Biochemist: The target is a group-specific protein from Bacillaceae, and the binder is an 85-residue minibinder.

Target sequence: MPSFYIASGFQNKALVQQLKAQLEAHGFEHTYDWTVNERATTADALRAIGEAELQGVKQADFLVVLLPGGNGTHVELGIALAEGKTVYLYEADEASFHEKLTTFYYIQNVHIIHGTFTDLVHKIIQN

Starting binder: SAAEDERRLRDALRDFRDAVRANPDPDAPAVQAALDRLANVVGQIPTSSPSPLYRKALEIFDEFDENEDLMIEALPKLADEFLGQ

What does the site look like?

Structural biologist: It is mostly loops, including the target's G9 to N12, N37 to T41 and P68 to G70, with helical residues such as K13, E53, N71, G72 and S96 alongside. All the structures and outcomes we discuss are a model's predictions, plausible but untested by experiment.

Biochemist: What does the binder mutation E66H do?

Structural biologist: E66, in a loop, rests against the target's G72, close to the like charge of its E53. The mutant ranks about the same, so E66 stays. Histidine keeps the G72 contact and hydrogen-bonds to E53, while binder D65 gains contacts with the target's G72 and T73. These apparent gains leave the tie unexplained.

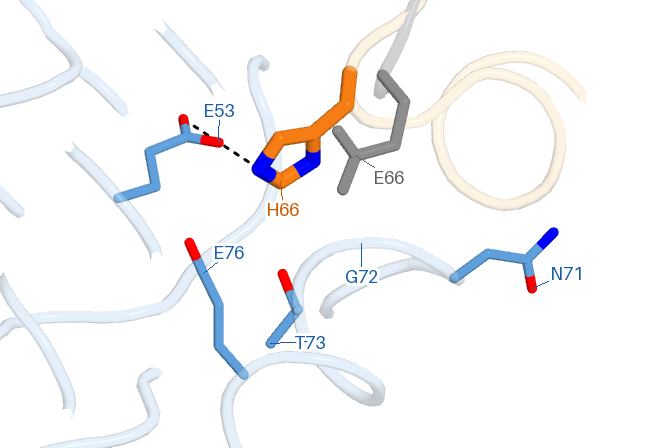
E66H near E53 and G72, with the old side chain gray, the new one orange and target residues blue. These views use one predicted model apiece and draw its polar contacts as dashes; the text counts only contacts that most of the models share.

Biochemist: How about A39V together with G43S?

Structural biologist: Both are in helix 2, where A39 lies against the target's F10 and G43 grazes its Q11 and N12. The pair ranks worse. The model cannot place this binder reliably; larger side chains may crowd the target loop, but neither mutation can be singled out.

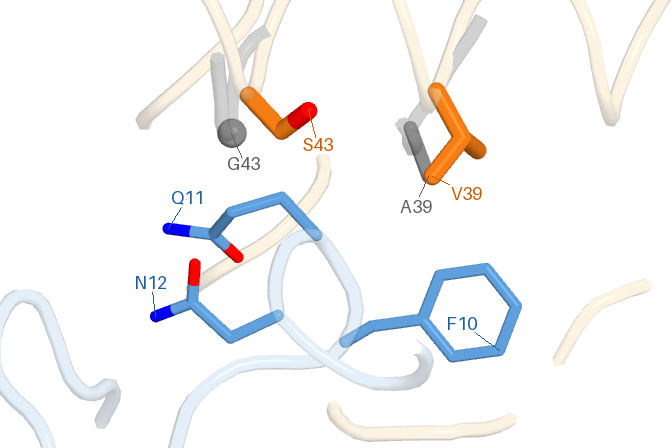
A39V and G43S beside target residues F10, Q11 and N12.

Biochemist: And S48K?

Structural biologist: S48 sits in a loop and makes a backbone hydrogen bond to the target's S96. The calculation has no real preference, so serine stays. Lysine makes the same bond, presumably because it depends little on the side chain.

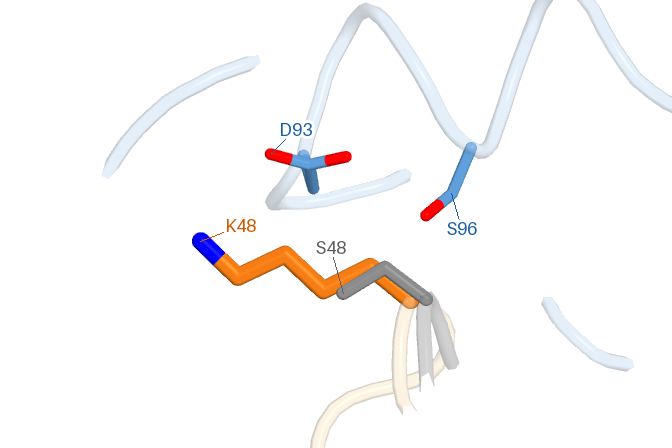
S48K with the target's D93 and S96.

Biochemist: What happens with A39T alone?

Structural biologist: This replaces the alanine against the target's F10, and the mutant is less likely to bind, by the model. Threonine touches the target's F10 and Q11, but binder L35 leaves F10, D36 loses its salt bridge to target K13, and D65 leaves target G70. The branched side chain probably nudges helix 2 out of position.

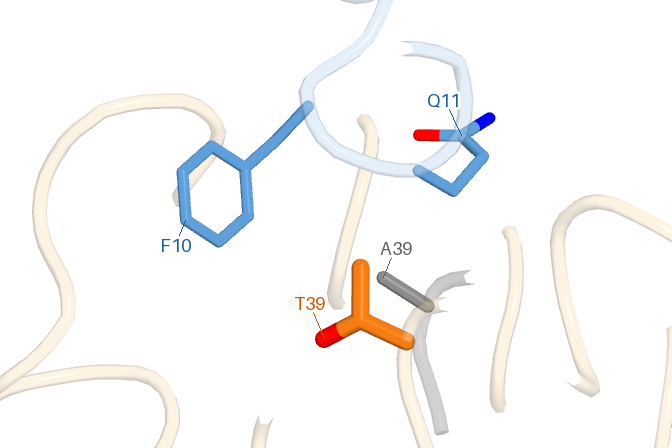
A39T beside the target's F10 and Q11.

Biochemist: What about G43Y?

Structural biologist: G43 only brushes the target's Q11 and N12. Tyrosine there ranks far worse. No dependable complex emerges, and a likely reason is that a large ring cannot fit where glycine lets the helix approach closely.

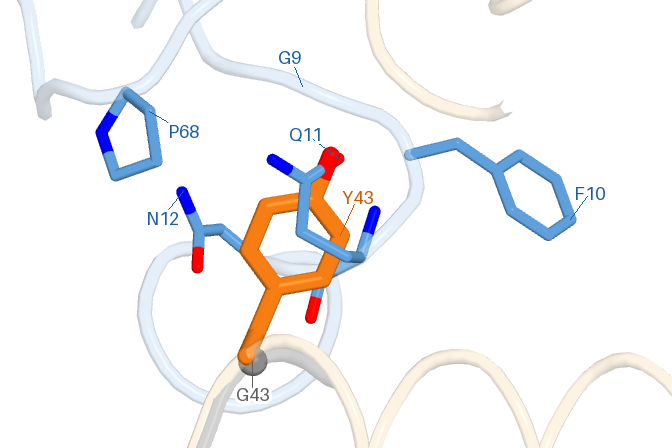
G43Y laid onto the earlier design's pose, near target residues F10, Q11 and N12.

Biochemist: How does L35G fare?

Structural biologist: L35, also in helix 2, leans on the target's F10. The calculation strongly disfavors glycine. The binder's placement becomes uncertain, plausibly because glycine both removes hydrophobic cover from the ring and loosens the helix.

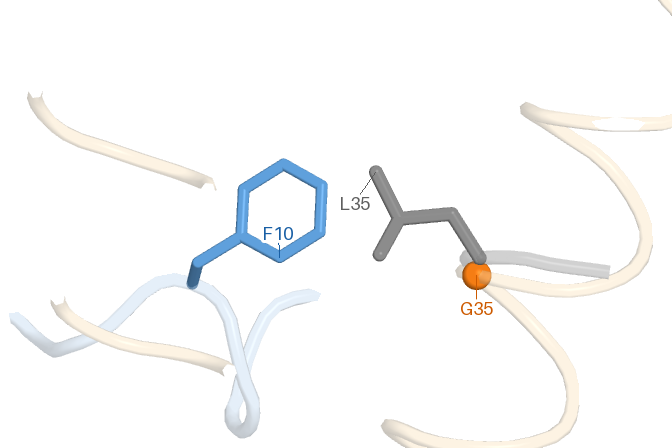
L35G laid onto the earlier design's pose, with the target's F10.

Biochemist: Does reversing a charge with E63K matter?

Structural biologist: E63, in helix 3, has a backbone hydrogen bond to the target's N71. The ranking is essentially unchanged, and E63 stays. The bond survives with lysine, suggesting that this charge matters little.

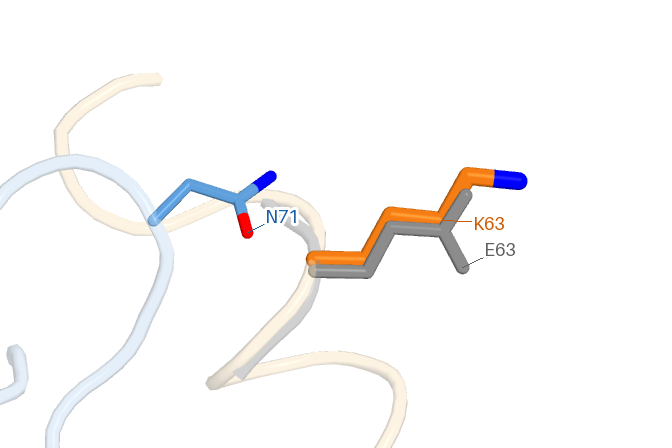
E63K next to the target's N71.

Biochemist: What does D65N do?

Structural biologist: Loop residue D65 lies against the target's G70 and hydrogen-bonds to the backbone of its G72. By the model, the mutant is far less likely to bind. There is no reliable arrangement to inspect, but asparagine is nearly the same size, which points to the charge. A carboxylate is well suited to accepting hydrogen bonds from backbone NH groups.

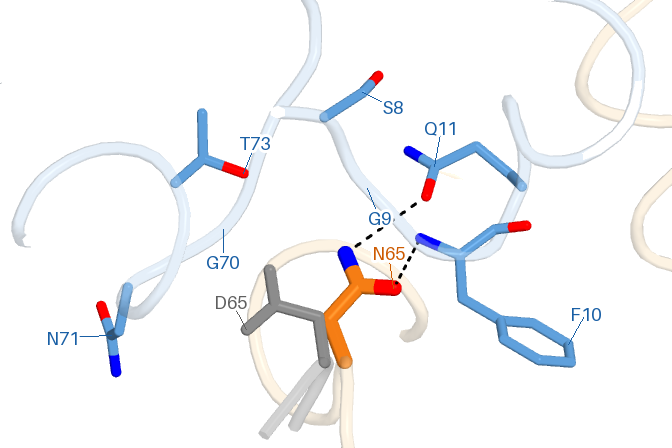
D65N among the target's F10, G70, N71 and T73.

Biochemist: And D65I, at the same position?

Structural biologist: It replaces that same aspartate at the target's G70 and G72, and it also ranks far worse. Again the model finds no convincing fit. Isoleucine's side chain cannot hydrogen-bond, so both substitutions are consistent with a need for the carboxylate.

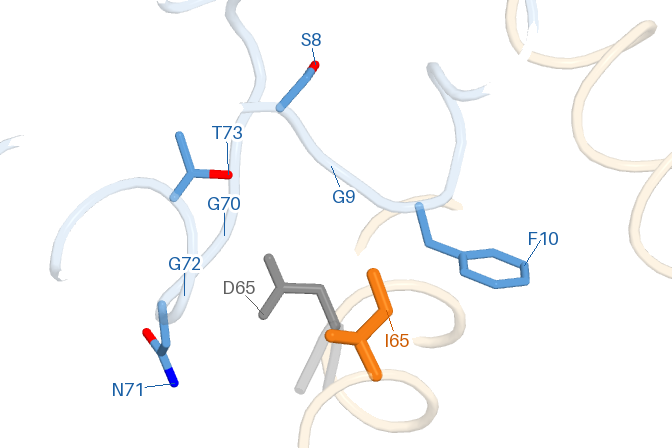
D65I laid onto the earlier design's pose, near the target's G70, G72 and T73.

Biochemist: What about D62N?

Structural biologist: From helix 3, D62 touches the target's G70, shares a backbone hydrogen bond with its N71 and forms a salt bridge with its K100. The mutant ranks better and becomes the best design so far. Asparagine gives up the N71 and K100 links, hydrogen-bonds to target Q11 and settles against G69 and G70; binder L58 also reaches Q11. A neutral amide may suit this glycine-rich loop better than a charge does.

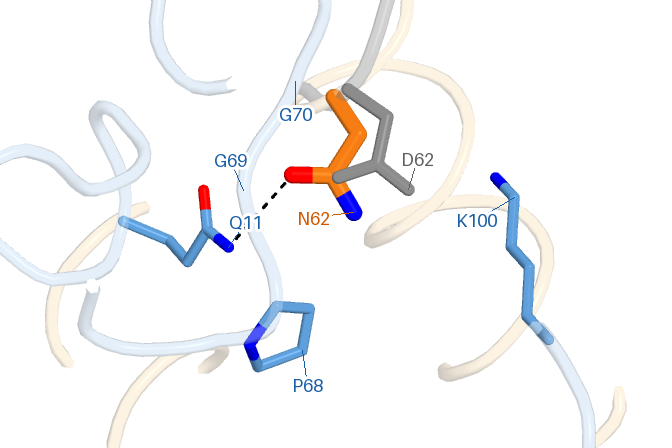
D62N with the target's Q11, G69, G70 and K100.

Biochemist: With N62 carried forward, what does F61H do?

Structural biologist: F61, in helix 3, nestles against the target's F10 and Q11. Histidine is heavily disfavored by the calculation. No trustworthy pose results, perhaps because a smaller, more polar ring cannot replace phenylalanine's hydrophobic packing.

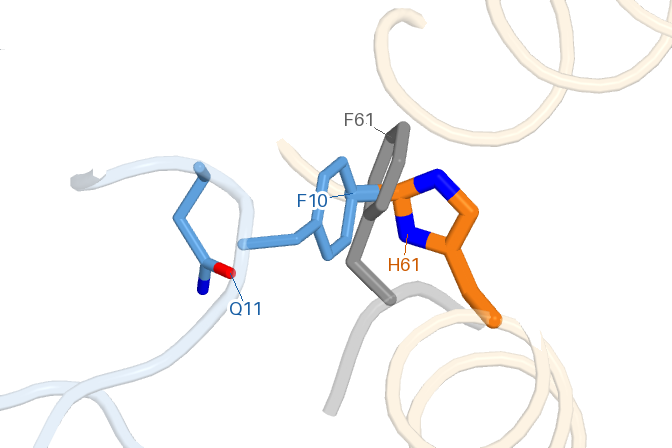
F61H beside target residues F10 and Q11.

Biochemist: And L58H?

Structural biologist: L58, on the same helix, now touches the target's Q11 and P68. This mutant ranks far worse. Histidine keeps only P68, binder V42 loses target Q11, and N62 loses target G69 and G70. New contacts appear elsewhere, including binder S48 with target D93, so the ring seems to shift the interface into a poorer fit.

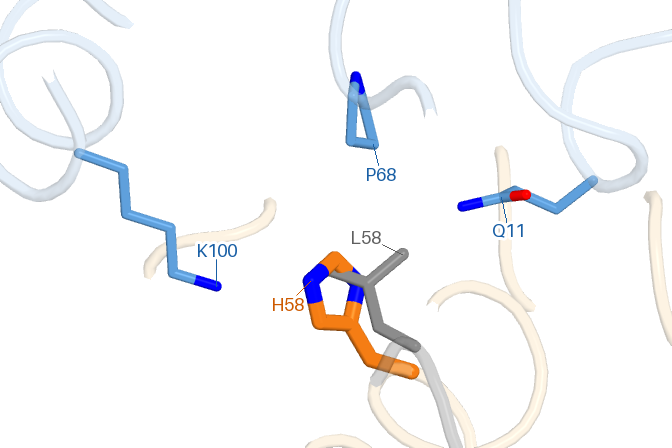
L58H with the target's Q11, P68 and K100.

Biochemist: What comes of combining S48L and D69E?

Structural biologist: S48 has its backbone bond to target S96, and D69, in helix 4, forms a salt bridge with target R39. Together the mutations make binding far less likely, by the model. L48 trades the bond for contact with the target's A95, S96 and E99, while E69 keeps the bridge and adds target T41. Binder N62 loses target G69. These changes do not clearly explain so large a drop, or reveal which mutation causes it.

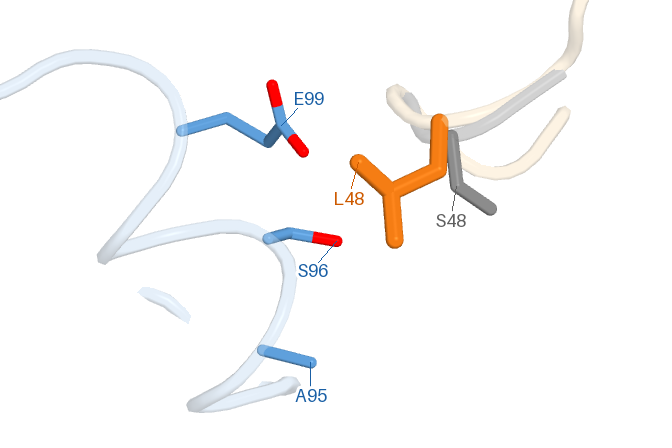
S48L, with the old binder laid onto the new pose, near the target's A95, S96 and E99.

Biochemist: How about A39L with G43H?

Structural biologist: These are the small residues facing the target's F10, Q11 and N12. The calculation strongly disfavors the pair, and it leaves the binder's position unresolved. Crowding would fit all the substitutions at these two positions, though this mutant cannot apportion the blame.

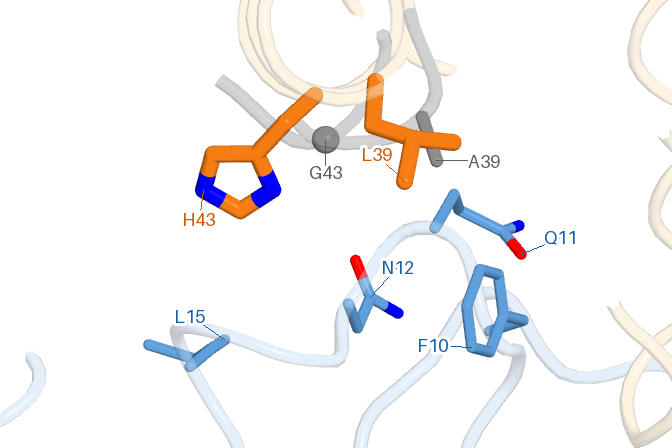
A39L and G43H near the target's F10, Q11, N12 and L15.

Biochemist: What does E68Y do?

Structural biologist: In the best design so far, E68 of helix 4 touches the target's F10 and R39, forming a salt bridge with the latter. Tyrosine ranks worse. It still lies against R39, but the bridge and the F10 contact go, and binder F61, D65 and E66 lose packing against target Q11, G70 and G72, respectively. Its bulk may disturb the neighboring fit.

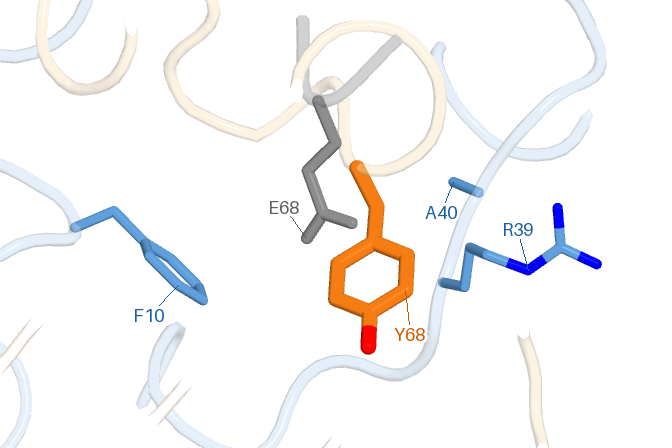
E68Y with the target's F10, R39 and A40.

Biochemist: And E66H together with E68Q?

Structural biologist: E66 sits on the target's G72 near its negative E53, while E68 meets its F10 and R39. The calculation favors this mutant, making it the best design so far. H66 just skims E53, and Q68 touches R39 without a salt bridge. Binder R55 loses its bridge to target E99, and D65 its contact with target G70. Less charge repulsion might help, but E66H alone made no difference earlier and E68Q is never isolated, so neither gets the credit.

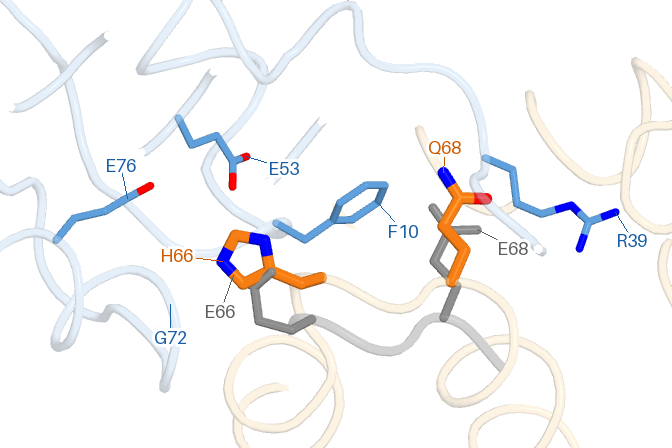
E66H and E68Q with the target's F10, R39, E53 and G72.

Biochemist: Keeping those two, what about L58Q?

Structural biologist: The leucine lies against the target's Q11 and P68. With glutamine, the model finds binding far less likely. Both contacts persist and a hydrogen bond to Q11 is added, so contacts alone do not explain it. Taken with L58H, it suggests a cost to burying a polar group here.

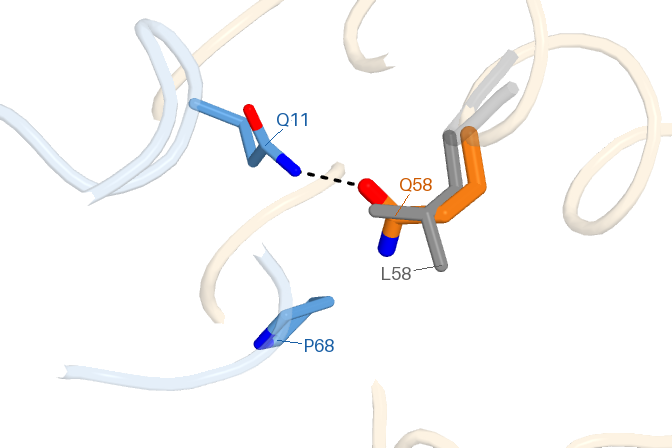
L58Q beside target residues Q11 and P68.

Biochemist: How do V42L and T47I fare together?

Structural biologist: V42, in helix 2, touches target Q11; loop residue T47 touches target P68 and hydrogen-bonds to S96. The double mutant ranks far worse. Both new residues keep the packing, but the S96 bond disappears. Binder L58 also loses target P68, and N62 its links to target Q11 and G69. Extra bulk, the missing hydroxyl or both could be responsible.

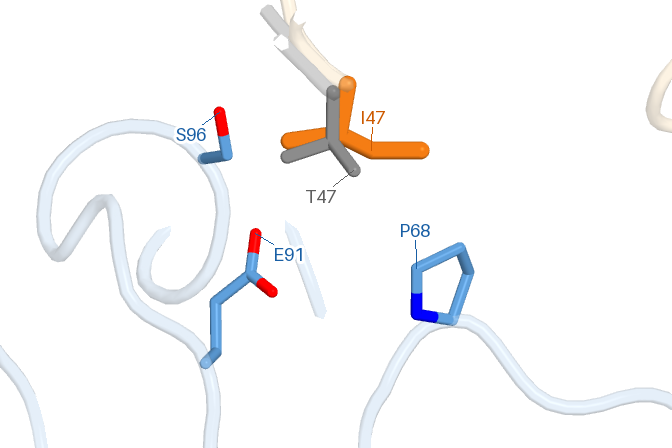
T47I with the target's P68, E91 and S96.

Biochemist: What does P26L do?

Structural biologist: P26, in a loop, rests on the target's R39. The mutant is more likely to bind, by the model, and becomes the best design so far. Leucine hardly reaches R39, but binder Q68 gains a hydrogen bond to the backbone of target N37. The benefit may be indirect, with the loop adjusting once the rigid proline is gone.

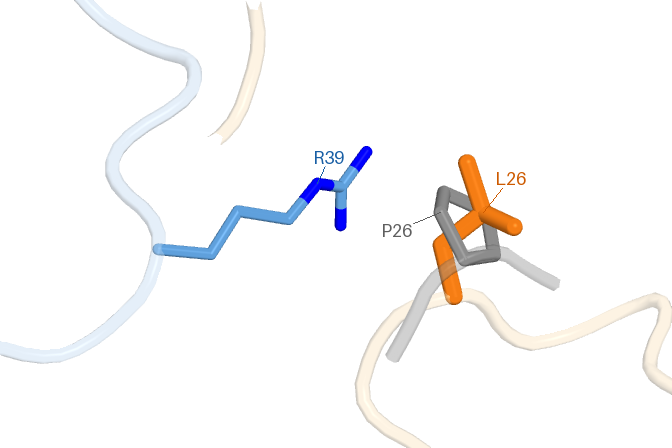
P26L near the target's R39.

Biochemist: Which design is best overall?

Structural biologist: The one carrying P26L, D62N, E66H and E68Q. It ranks far better than the start, and the model is confident of its interface.

Its sequence: SAAEDERRLRDALRDFRDAVRANPDLDAPAVQAALDRLANVVGQIPTSSPSPLYRKALEIFNEFDHNQDLMIEALPKLADEFLGQ

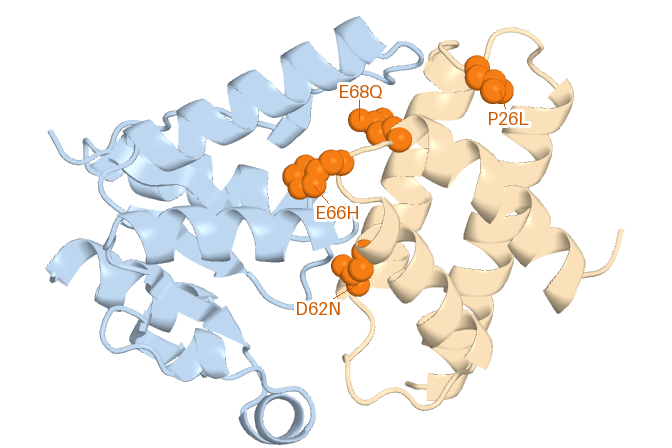
The whole final complex, with the target pale blue, the binder pale orange and side chains that differ from the start as orange spheres.

Biochemist: So what does this target want from a binder?

Structural biologist: The predictions favor hydrophobic cover for the target's F10, Q11 and P68, especially from binder L35, L58 and F61, with V42 and M71 also in contact. They favor very small residues at binder positions 39 and 43, aspartate at 65 to meet the backbone of target G72, and asparagine over aspartate at 62, against the target's G69 and G70.

Around that center, the best design pairs its D27 and D69 with target R39 and its D36 with target K13. Its T47, H66 and Q68 hydrogen-bond to the target's S96, E53 and N37, respectively, though the separate worth of these bonds is unclear. Leucine is favored over proline at binder position 26, and lysine is tolerated at 48 and 63.

The calculation disfavors adding bulk at binder positions 39 and 43, stripping the side chain from 35, putting polar residues at 58 or 61, placing tyrosine at 68, and giving up the carboxylate at 65.